Nanobody edits against a Planctomycetia GCN5-related N-acetyltransferase domain protein

The target was a GCN5-related N-acetyltransferase domain protein from Planctomycetia. Its site spanned helices, loops and a few strand residues, mixing charged side chains, many of them arginines, with nonpolar patches.

Target sequence: MQPSITIRMSTAEDAKAVATVFRVAFAPLRAIYRPSEHTAARQPLGQQEGTRLVAELDQQVVATVQFDSHEDYLHVIGLAVHPQHQQKGIARRLLDWIDSQALSAGRTAIVLRTIEQTGNVPVFERLGFRSIDEGVSDRFESGIYPELYEVKMRRTISSPIGKVPRELP

Starting nanobody sequence: QVQLQESGGGLVQPGGSLRLSCAASGSIEGIYTMGWYRQAPGKQRELVAAIDYDGGTDYADSVKGRFTISRDNAKNTVYLQMNSLKPEDTAVYYCTAYDEVRRVFYWGQGTQVTVSS

Here is the predicted structure of the unmutated complex.
């Protein structure tokens, strides 16, 4: 029997499962980066939560992603897939779901940021993103790298054959 | 949605000890890192110590060997044991928690620590 993946909006009941997926998925990255003192000194004035999705496999939450809306694109935040369920196309399925939301909202792209030193730039390139900006991070710091680079990446949303111009920055 | 409640500050003589506590409540499921910052009058807020969910610690150089951070995940509480206190440790100590899912920091109201004769 092939398990099916269900993608849905998160609910408050998912909070523990989402946190667990984040914790285990980001464990290998802990040695690479952590929030900097600049980020820690910033006062939170309230939380604006975007939309959060979960992916379920056999009724268990195995992946999550958040996105929020900007003028021309949706911003993808915190994409995490449980390590035991990676390499099963779950990240691609979540991003495809977000593509449909962006298209319905009249957006032509989705955008994310990643830390170059994590090695995730090639991963997102295989998911159809390309780098559009890079800079030294002031939000994150590392115990093993003297500087971290944040890479802004964009994926243009494909429409049915030939109808939507590809957006160029 | 996250409340941080500090306790344990006060007045102590040089060479003395204090233990700070900070309990987190509310929507705490995404909190990965908890810790302590301090701010002396006229100075910027600075890191003192941090501890992650898995027990990894980080300390400011000025407090290494004198301060110890620990965490009770079941109680969502972080502790800062401060030994061999010096006048330069005088500050308001703020508990902080980083929610890695929401990517925000939360701050307590602060507790005063005064090291003076």

All structures and changes in binding were predicted computationally, and none was confirmed by measurement. Each chain is numbered sequentially, and residues belong to the nanobody unless assigned to the target.

At the start, CDR1 lay against target Ala15, Lys16, Arg23 and Arg30, while CDR2 reached target Arg23 and Arg34. CDR3 covered a broad surface including target Phe22, Pro35 and Gln47, and the framework met target Glu37 and Ala40. In each round, a script edited the best design so far, called the parent.

Round 1. Changing Phe105 to His in CDR3 was predicted to strengthen binding. Phenylalanine had rested against target Pro35, Thr39 and Ala40. Histidine left the proline, kept the other two and reached target Gln43, adding a backbone hydrogen bond, while Trp107 lost target Ala40. A smaller, polar ring may have suited this partly polar patch better. The edit was carried forward.

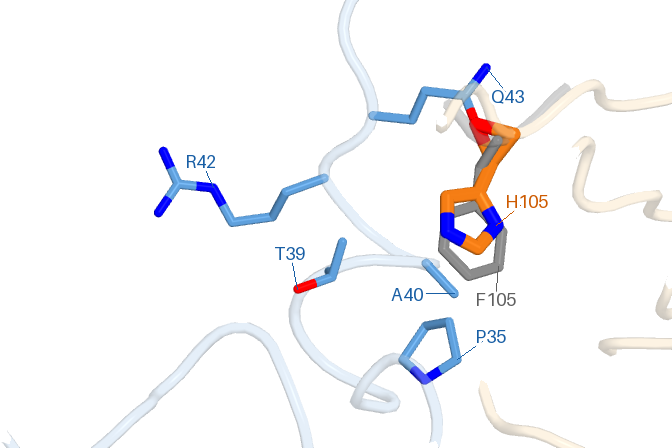
Phe105 to His is shown with target Pro35, Thr39, Ala40 and Gln43, the old side chain in gray, the new in orange and target residues in blue. Here and below, any dashes link polar atoms that lie close in one sampled model; the discussion ignores those that don't recur across predictions.

Round 2. With Glu29 changed to Phe in CDR1, predicted affinity decreased sharply. Glutamate had lain against target Ala15 and Lys16, and the variant could not be placed reliably. A bulky, uncharged ring was perhaps a poor substitute for an acid beside that lysine. The parent was kept.

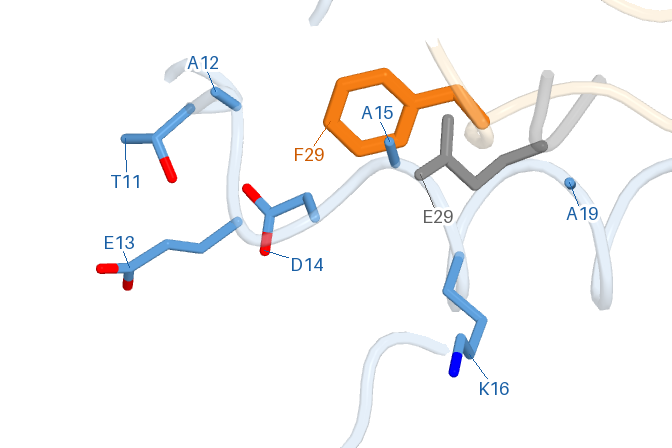
Glu29 to Phe is overlaid on the parent's pose near target Ala15, Lys16 and Ala19.

Round 3. For Tyr53 to Arg in CDR2, the prediction flagged a large loss of affinity. Tyrosine had packed against target Arg23, whereas the variant had no dependable binding pose. Aromatic rings pair well with arginine, and a second positive charge may instead have been repelled. Tyr53 stayed.

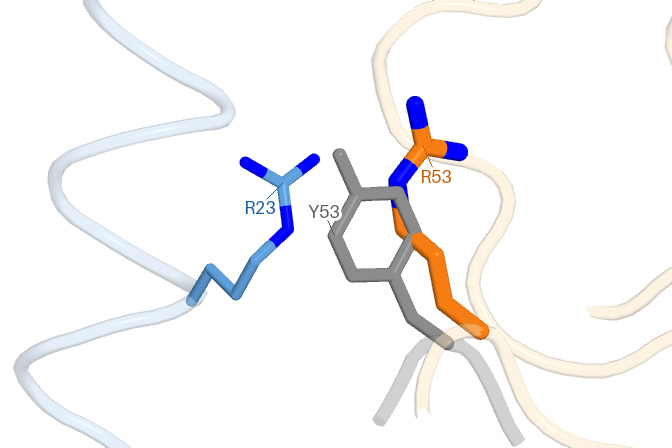
Tyr53 to Arg is shown beside target Arg23.

Round 4. When Glu100 to Phe, Arg103 to Gln and Val104 to Thr were combined in CDR3, binding was expected to weaken greatly. Glu100 had touched target Phe22 and formed a salt bridge with target Arg30. Arg103 had lain against target Ile77, near the like charge of target Arg139, and Val104 had only grazed the surface. No reliable pose emerged and the set was dropped. Losing the salt bridge was a plausible cause, though not an isolated one.

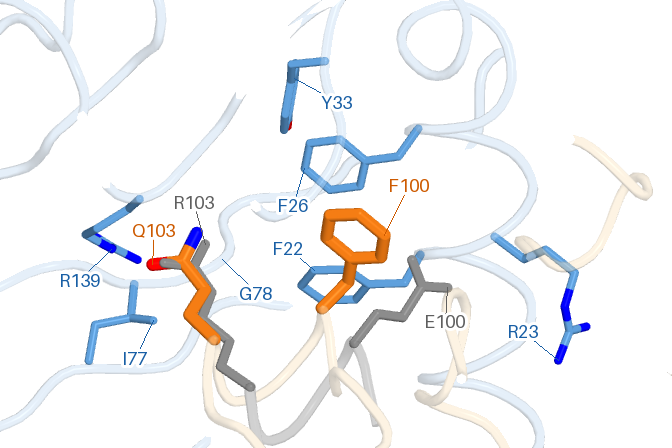
Glu100 to Phe and Arg103 to Gln are shown with target residues including Phe22, Ile77 and Arg139.

Round 5. The Val104 to Leu variant roughly maintained its predicted affinity. Valine had skimmed target Gln43 and Gln47. The longer leucine settled against the latter, and Trp107 regained target Ala40. The extra packing brought no clear benefit, so the parent was retained.

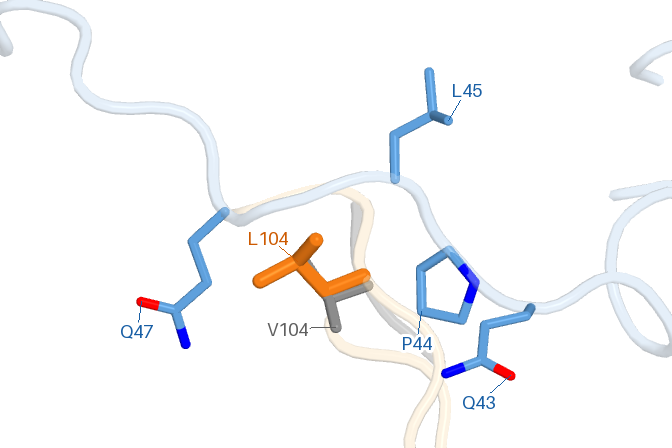
Val104 to Leu is shown with target Gln43, Pro44, Leu45 and Gln47.

Round 6. For Gly56 to Gln in CDR2, computed affinity was essentially flat. Neither residue made a lasting contact, so the added side chain apparently had no partner in this pose. Val101 lost its contact with target Val18 at no evident cost. The edit was not adopted.

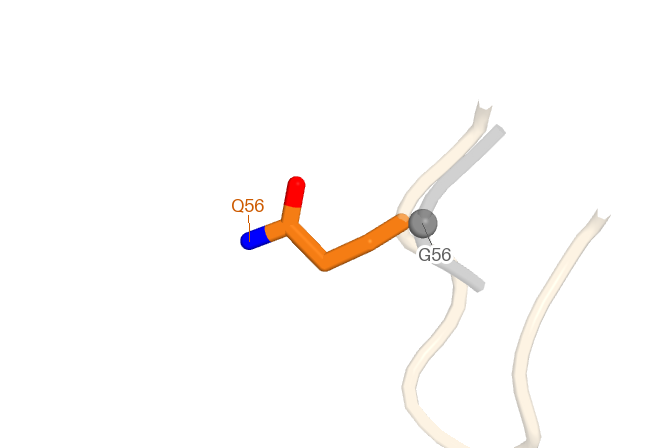
Gly56 to Gln is shown with no target residue near enough to draw.

Round 7. When Asp54 was changed to Glu in CDR2, binding was predicted to stay about the same. Both acids only brushed target Arg23, which suggested that the extra length offered little. Val101 lost target Val18 and its backbone hydrogen bond to target Arg52, without a clear penalty. The parent was unchanged.

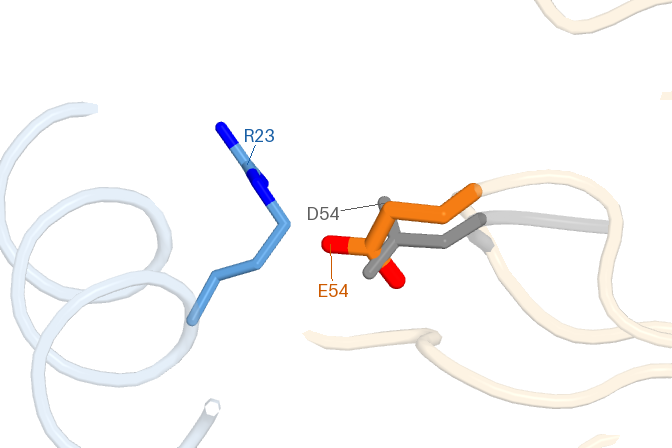
Asp54 to Glu is shown near target Arg23.

Round 8. With Thr33 to Lys in CDR1, Asp58 to Lys in CDR2 and Val104 to Leu in CDR3, predicted affinity increased. Thr33 had lacked a steady partner, but Lys33 lay along target Pro35 and formed a salt bridge with target Glu37. Position 58 exchanged its bridge to target Arg34 for bridges to target Glu37 and Glu141, and Leu104 again met target Gln47. Tyr37 and Ala50 also engaged target Glu37, Tyr32 gained target Pro35 but lost its hydrogen bond to target Arg30, and Val101 lost target Val18. Because the leucine alone had been neutral, the lysines facing these acids were the likelier cause, although neither was tested separately. All three edits were carried forward.

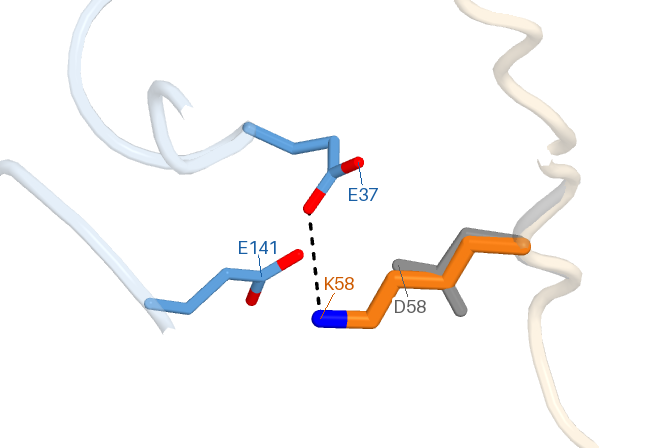
Asp58 to Lys is shown with target Glu37 and Glu141, the old binder overlaid on the new pose.

Round 9. For Tyr53 to Ser, Asp54 to Asn and Val101 to Pro together, modelled affinity was sharply down. In the new parent, Tyr53 lay against target Arg23, Asp54 now formed a salt bridge with target Arg34, and Val101 touched target Phe22 while making a backbone hydrogen bond to target Arg52. The variant could not be positioned with confidence and was discarded. The lost ring, the lost charge or proline's constraint on the backbone could each have contributed.

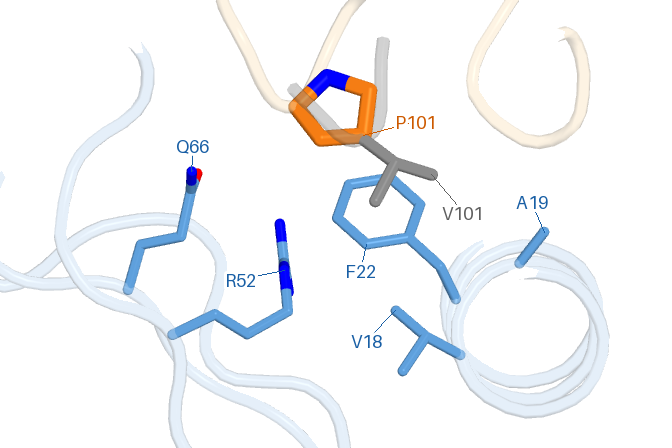
Val101 to Pro is overlaid on the parent's pose near target Val18, Ala19, Phe22 and Arg52.

Round 10. When Asp54 to Ser was applied alone, binding was expected to weaken. The salt bridge to target Arg34 disappeared, and serine found no stable replacement. Ala50 and Lys58 also lost their contacts with target Glu37. The negative charge therefore appeared useful now that it had an arginine partner, and Asp54 was kept.

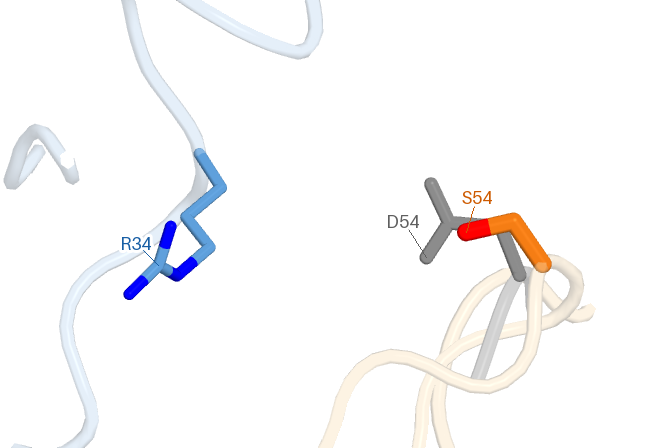
Asp54 to Ser is shown beside target Arg34.

Round 11. With Tyr32 changed to Gln in CDR1, predicted affinity decreased greatly. Tyrosine had packed against target Arg30 and Pro35 and hydrogen-bonded to target Arg34, whereas glutamine scarcely reached target Arg30. Lys33, Ala50 and Lys58 each lost an interaction with target Glu37, suggesting that the ring also helped seat neighbouring parts of the interface. The parent was retained.

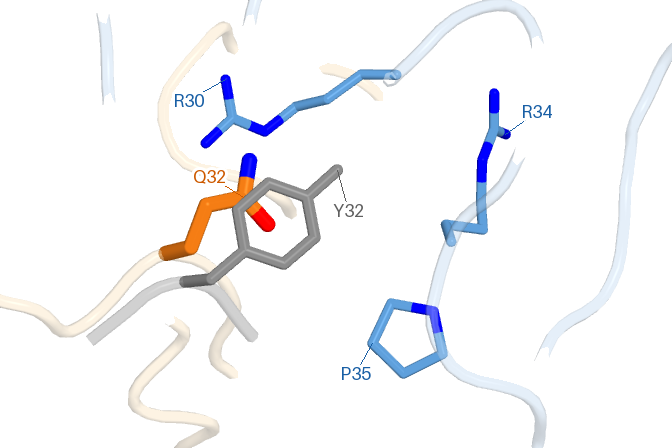
Tyr32 to Gln is shown with target Arg30, Arg34 and Pro35.

Round 12. For Gly56 to Gln, repeated on the current parent, the prediction flagged higher affinity. Glycine had made no steady contact, but glutamine now lay against target Arg34. The same edit had been neutral in round 6, so the round 8 edits had probably brought that arginine within reach. The variant became the parent.

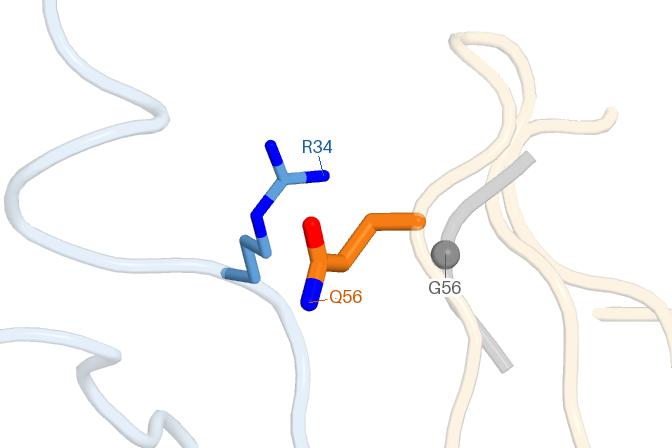
Gly56 to Gln is shown beside target Arg34.

Round 13. When Glu100 was changed to Arg, binding was predicted to weaken severely. Glutamate had contacted target Phe22 and paired with target Arg30, and the variant yielded no trustworthy pose. Reversing the charge probably turned attraction into repulsion. A need for the acid would also fit round 4, where phenylalanine replaced it. Glu100 stayed.

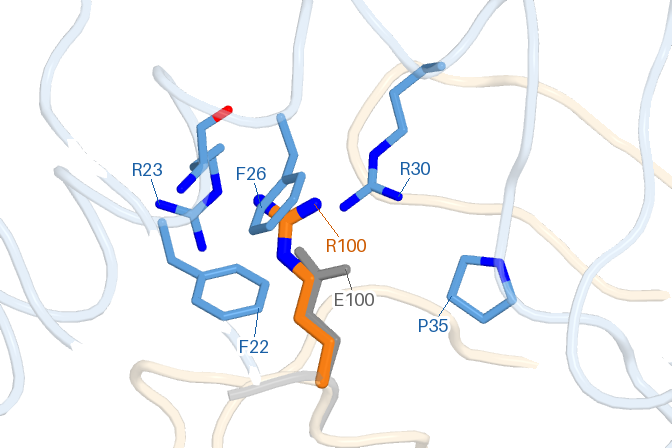
Glu100 to Arg is overlaid on the parent's pose near target Phe22, Arg23, Phe26 and Arg30.

Round 14. The Tyr32 to Glu variant's computed affinity fell steeply. Glutamate formed a salt bridge with target Arg30 but gave up the ring's packing and the hydrogen bond to target Arg34. Lys33 no longer packed against target Pro35 and Glu37, and Gln56 left target Arg34, although Val101 gained target Ala19. A complementary charge apparently could not replace the ring's shape, and the edit was dropped.

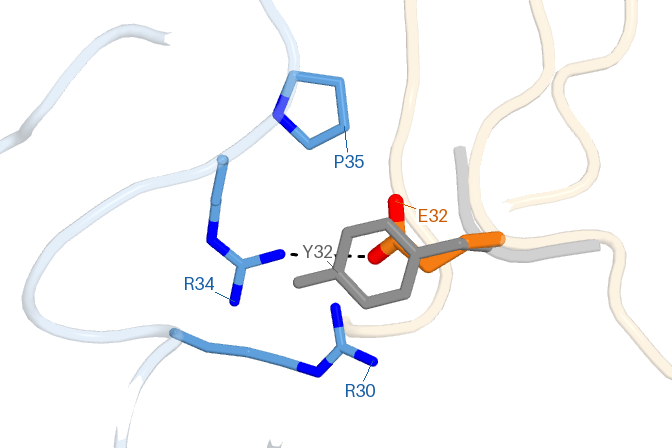
Tyr32 to Glu is shown with target Arg30, Arg34 and Pro35.

Round 15. For Asp52 to Leu and Asp54 to Glu in CDR2, with Arg102 to Leu in CDR3, modelled affinity was far lower. Both aspartates had formed salt bridges with target Arg34. Leu52 only grazed that residue, and Glu54, though still acidic, merely brushed target Arg23. Leu102 lost the arginine's marginal contacts with target Ala15 and Glu49, while Tyr32 lost its hydrogen bond and Lys33 its packing. Disruption around target Arg34 seemed the likeliest cause, but no single edit could be blamed. The parent was kept.

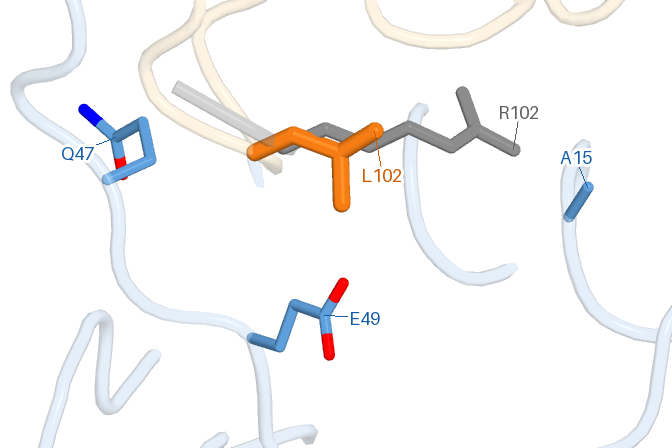
Arg102 to Leu is shown with target Ala15, Gln47 and Glu49.

Round 16. When Asp54 to Asn, Lys58 to Val and Tyr98 to Ala were applied together, much weaker binding was expected. The edits removed the charge facing target Arg34, the charge facing target Glu37 and Glu141, and a CDR3 ring resting on target Pro35. No reliable pose was found, and the three effects could not be separated. The set was discarded.

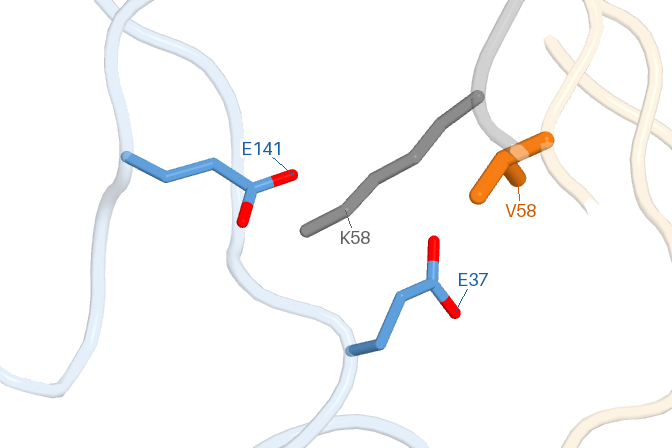
Lys58 to Val is shown with target Glu37 and Glu141.

Round 17. The Tyr32 to Asn variant's predicted affinity decreased sharply. Where tyrosine had engaged target Arg30, Arg34 and Pro35, asparagine only skimmed the first. Lys33 and Ala50 lost their packing, although Tyr37 gained a hydrogen bond to target Glu37. As with glutamine and glutamate, a smaller polar side chain seemed unable to fill the ring's place. Tyr32 stayed.

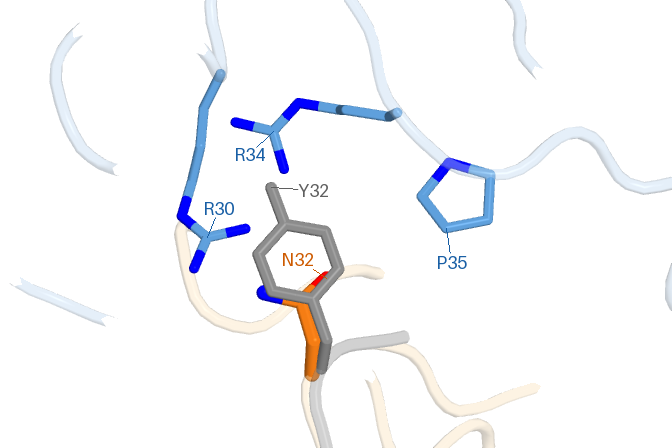
Tyr32 to Asn is shown with target Arg30, Arg34 and Pro35.

The best design came from round 12 and was predicted to bind far better than the starting nanobody, with a confidently modelled interface. It carried Thr33 to Lys, Gly56 to Gln, Asp58 to Lys, Val104 to Leu and Phe105 to His.

Final nanobody sequence: QVQLQESGGGLVQPGGSLRLSCAASGSIEGIYKMGWYRQAPGKQRELVAAIDYDGQTKYADSVKGRFTISRDNAKNTVYLQMNSLKPEDTAVYYCTAYDEVRRLHYWGQGTQVTVSS

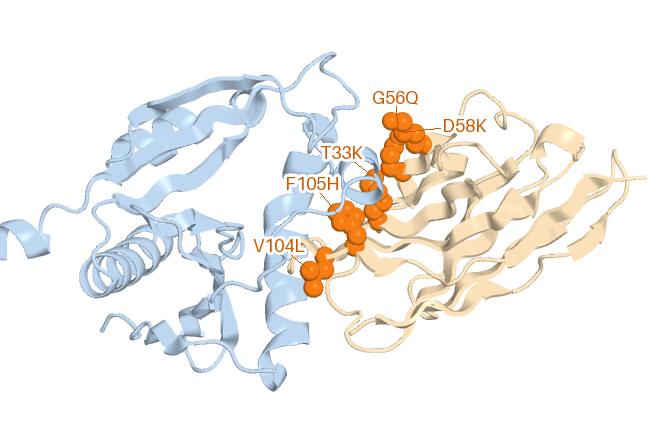
The final complex is shown with the target in pale blue, the binder in pale orange and side chains that differ from the start as orange spheres.

Overall, the predictions favored a binder that matched the target's charges patch by patch. Target Arg34 was best served by short acids at binder positions 52 and 54, with Gln56 alongside, and target Arg30 by an acid at position 100. Target Glu37 and Glu141 were met by the lysines introduced together at positions 33 and 58. Packing favored Tyr32 against target Arg30 and Pro35, Tyr53 against target Arg23, Glu29 beside target Lys16, and histidine over phenylalanine at position 105, near target Thr39 and Ala40. Tyr98 and Val101 also held contacts but were never edited alone, and Leu104 showed no benefit of its own.

The predictions disfavored positive charge at positions 53 and 100, a bulky ring at position 29, and removal of the acids around target Arg34. They also consistently disfavored exchanging Tyr32 for a smaller polar residue, even one that formed a new salt bridge.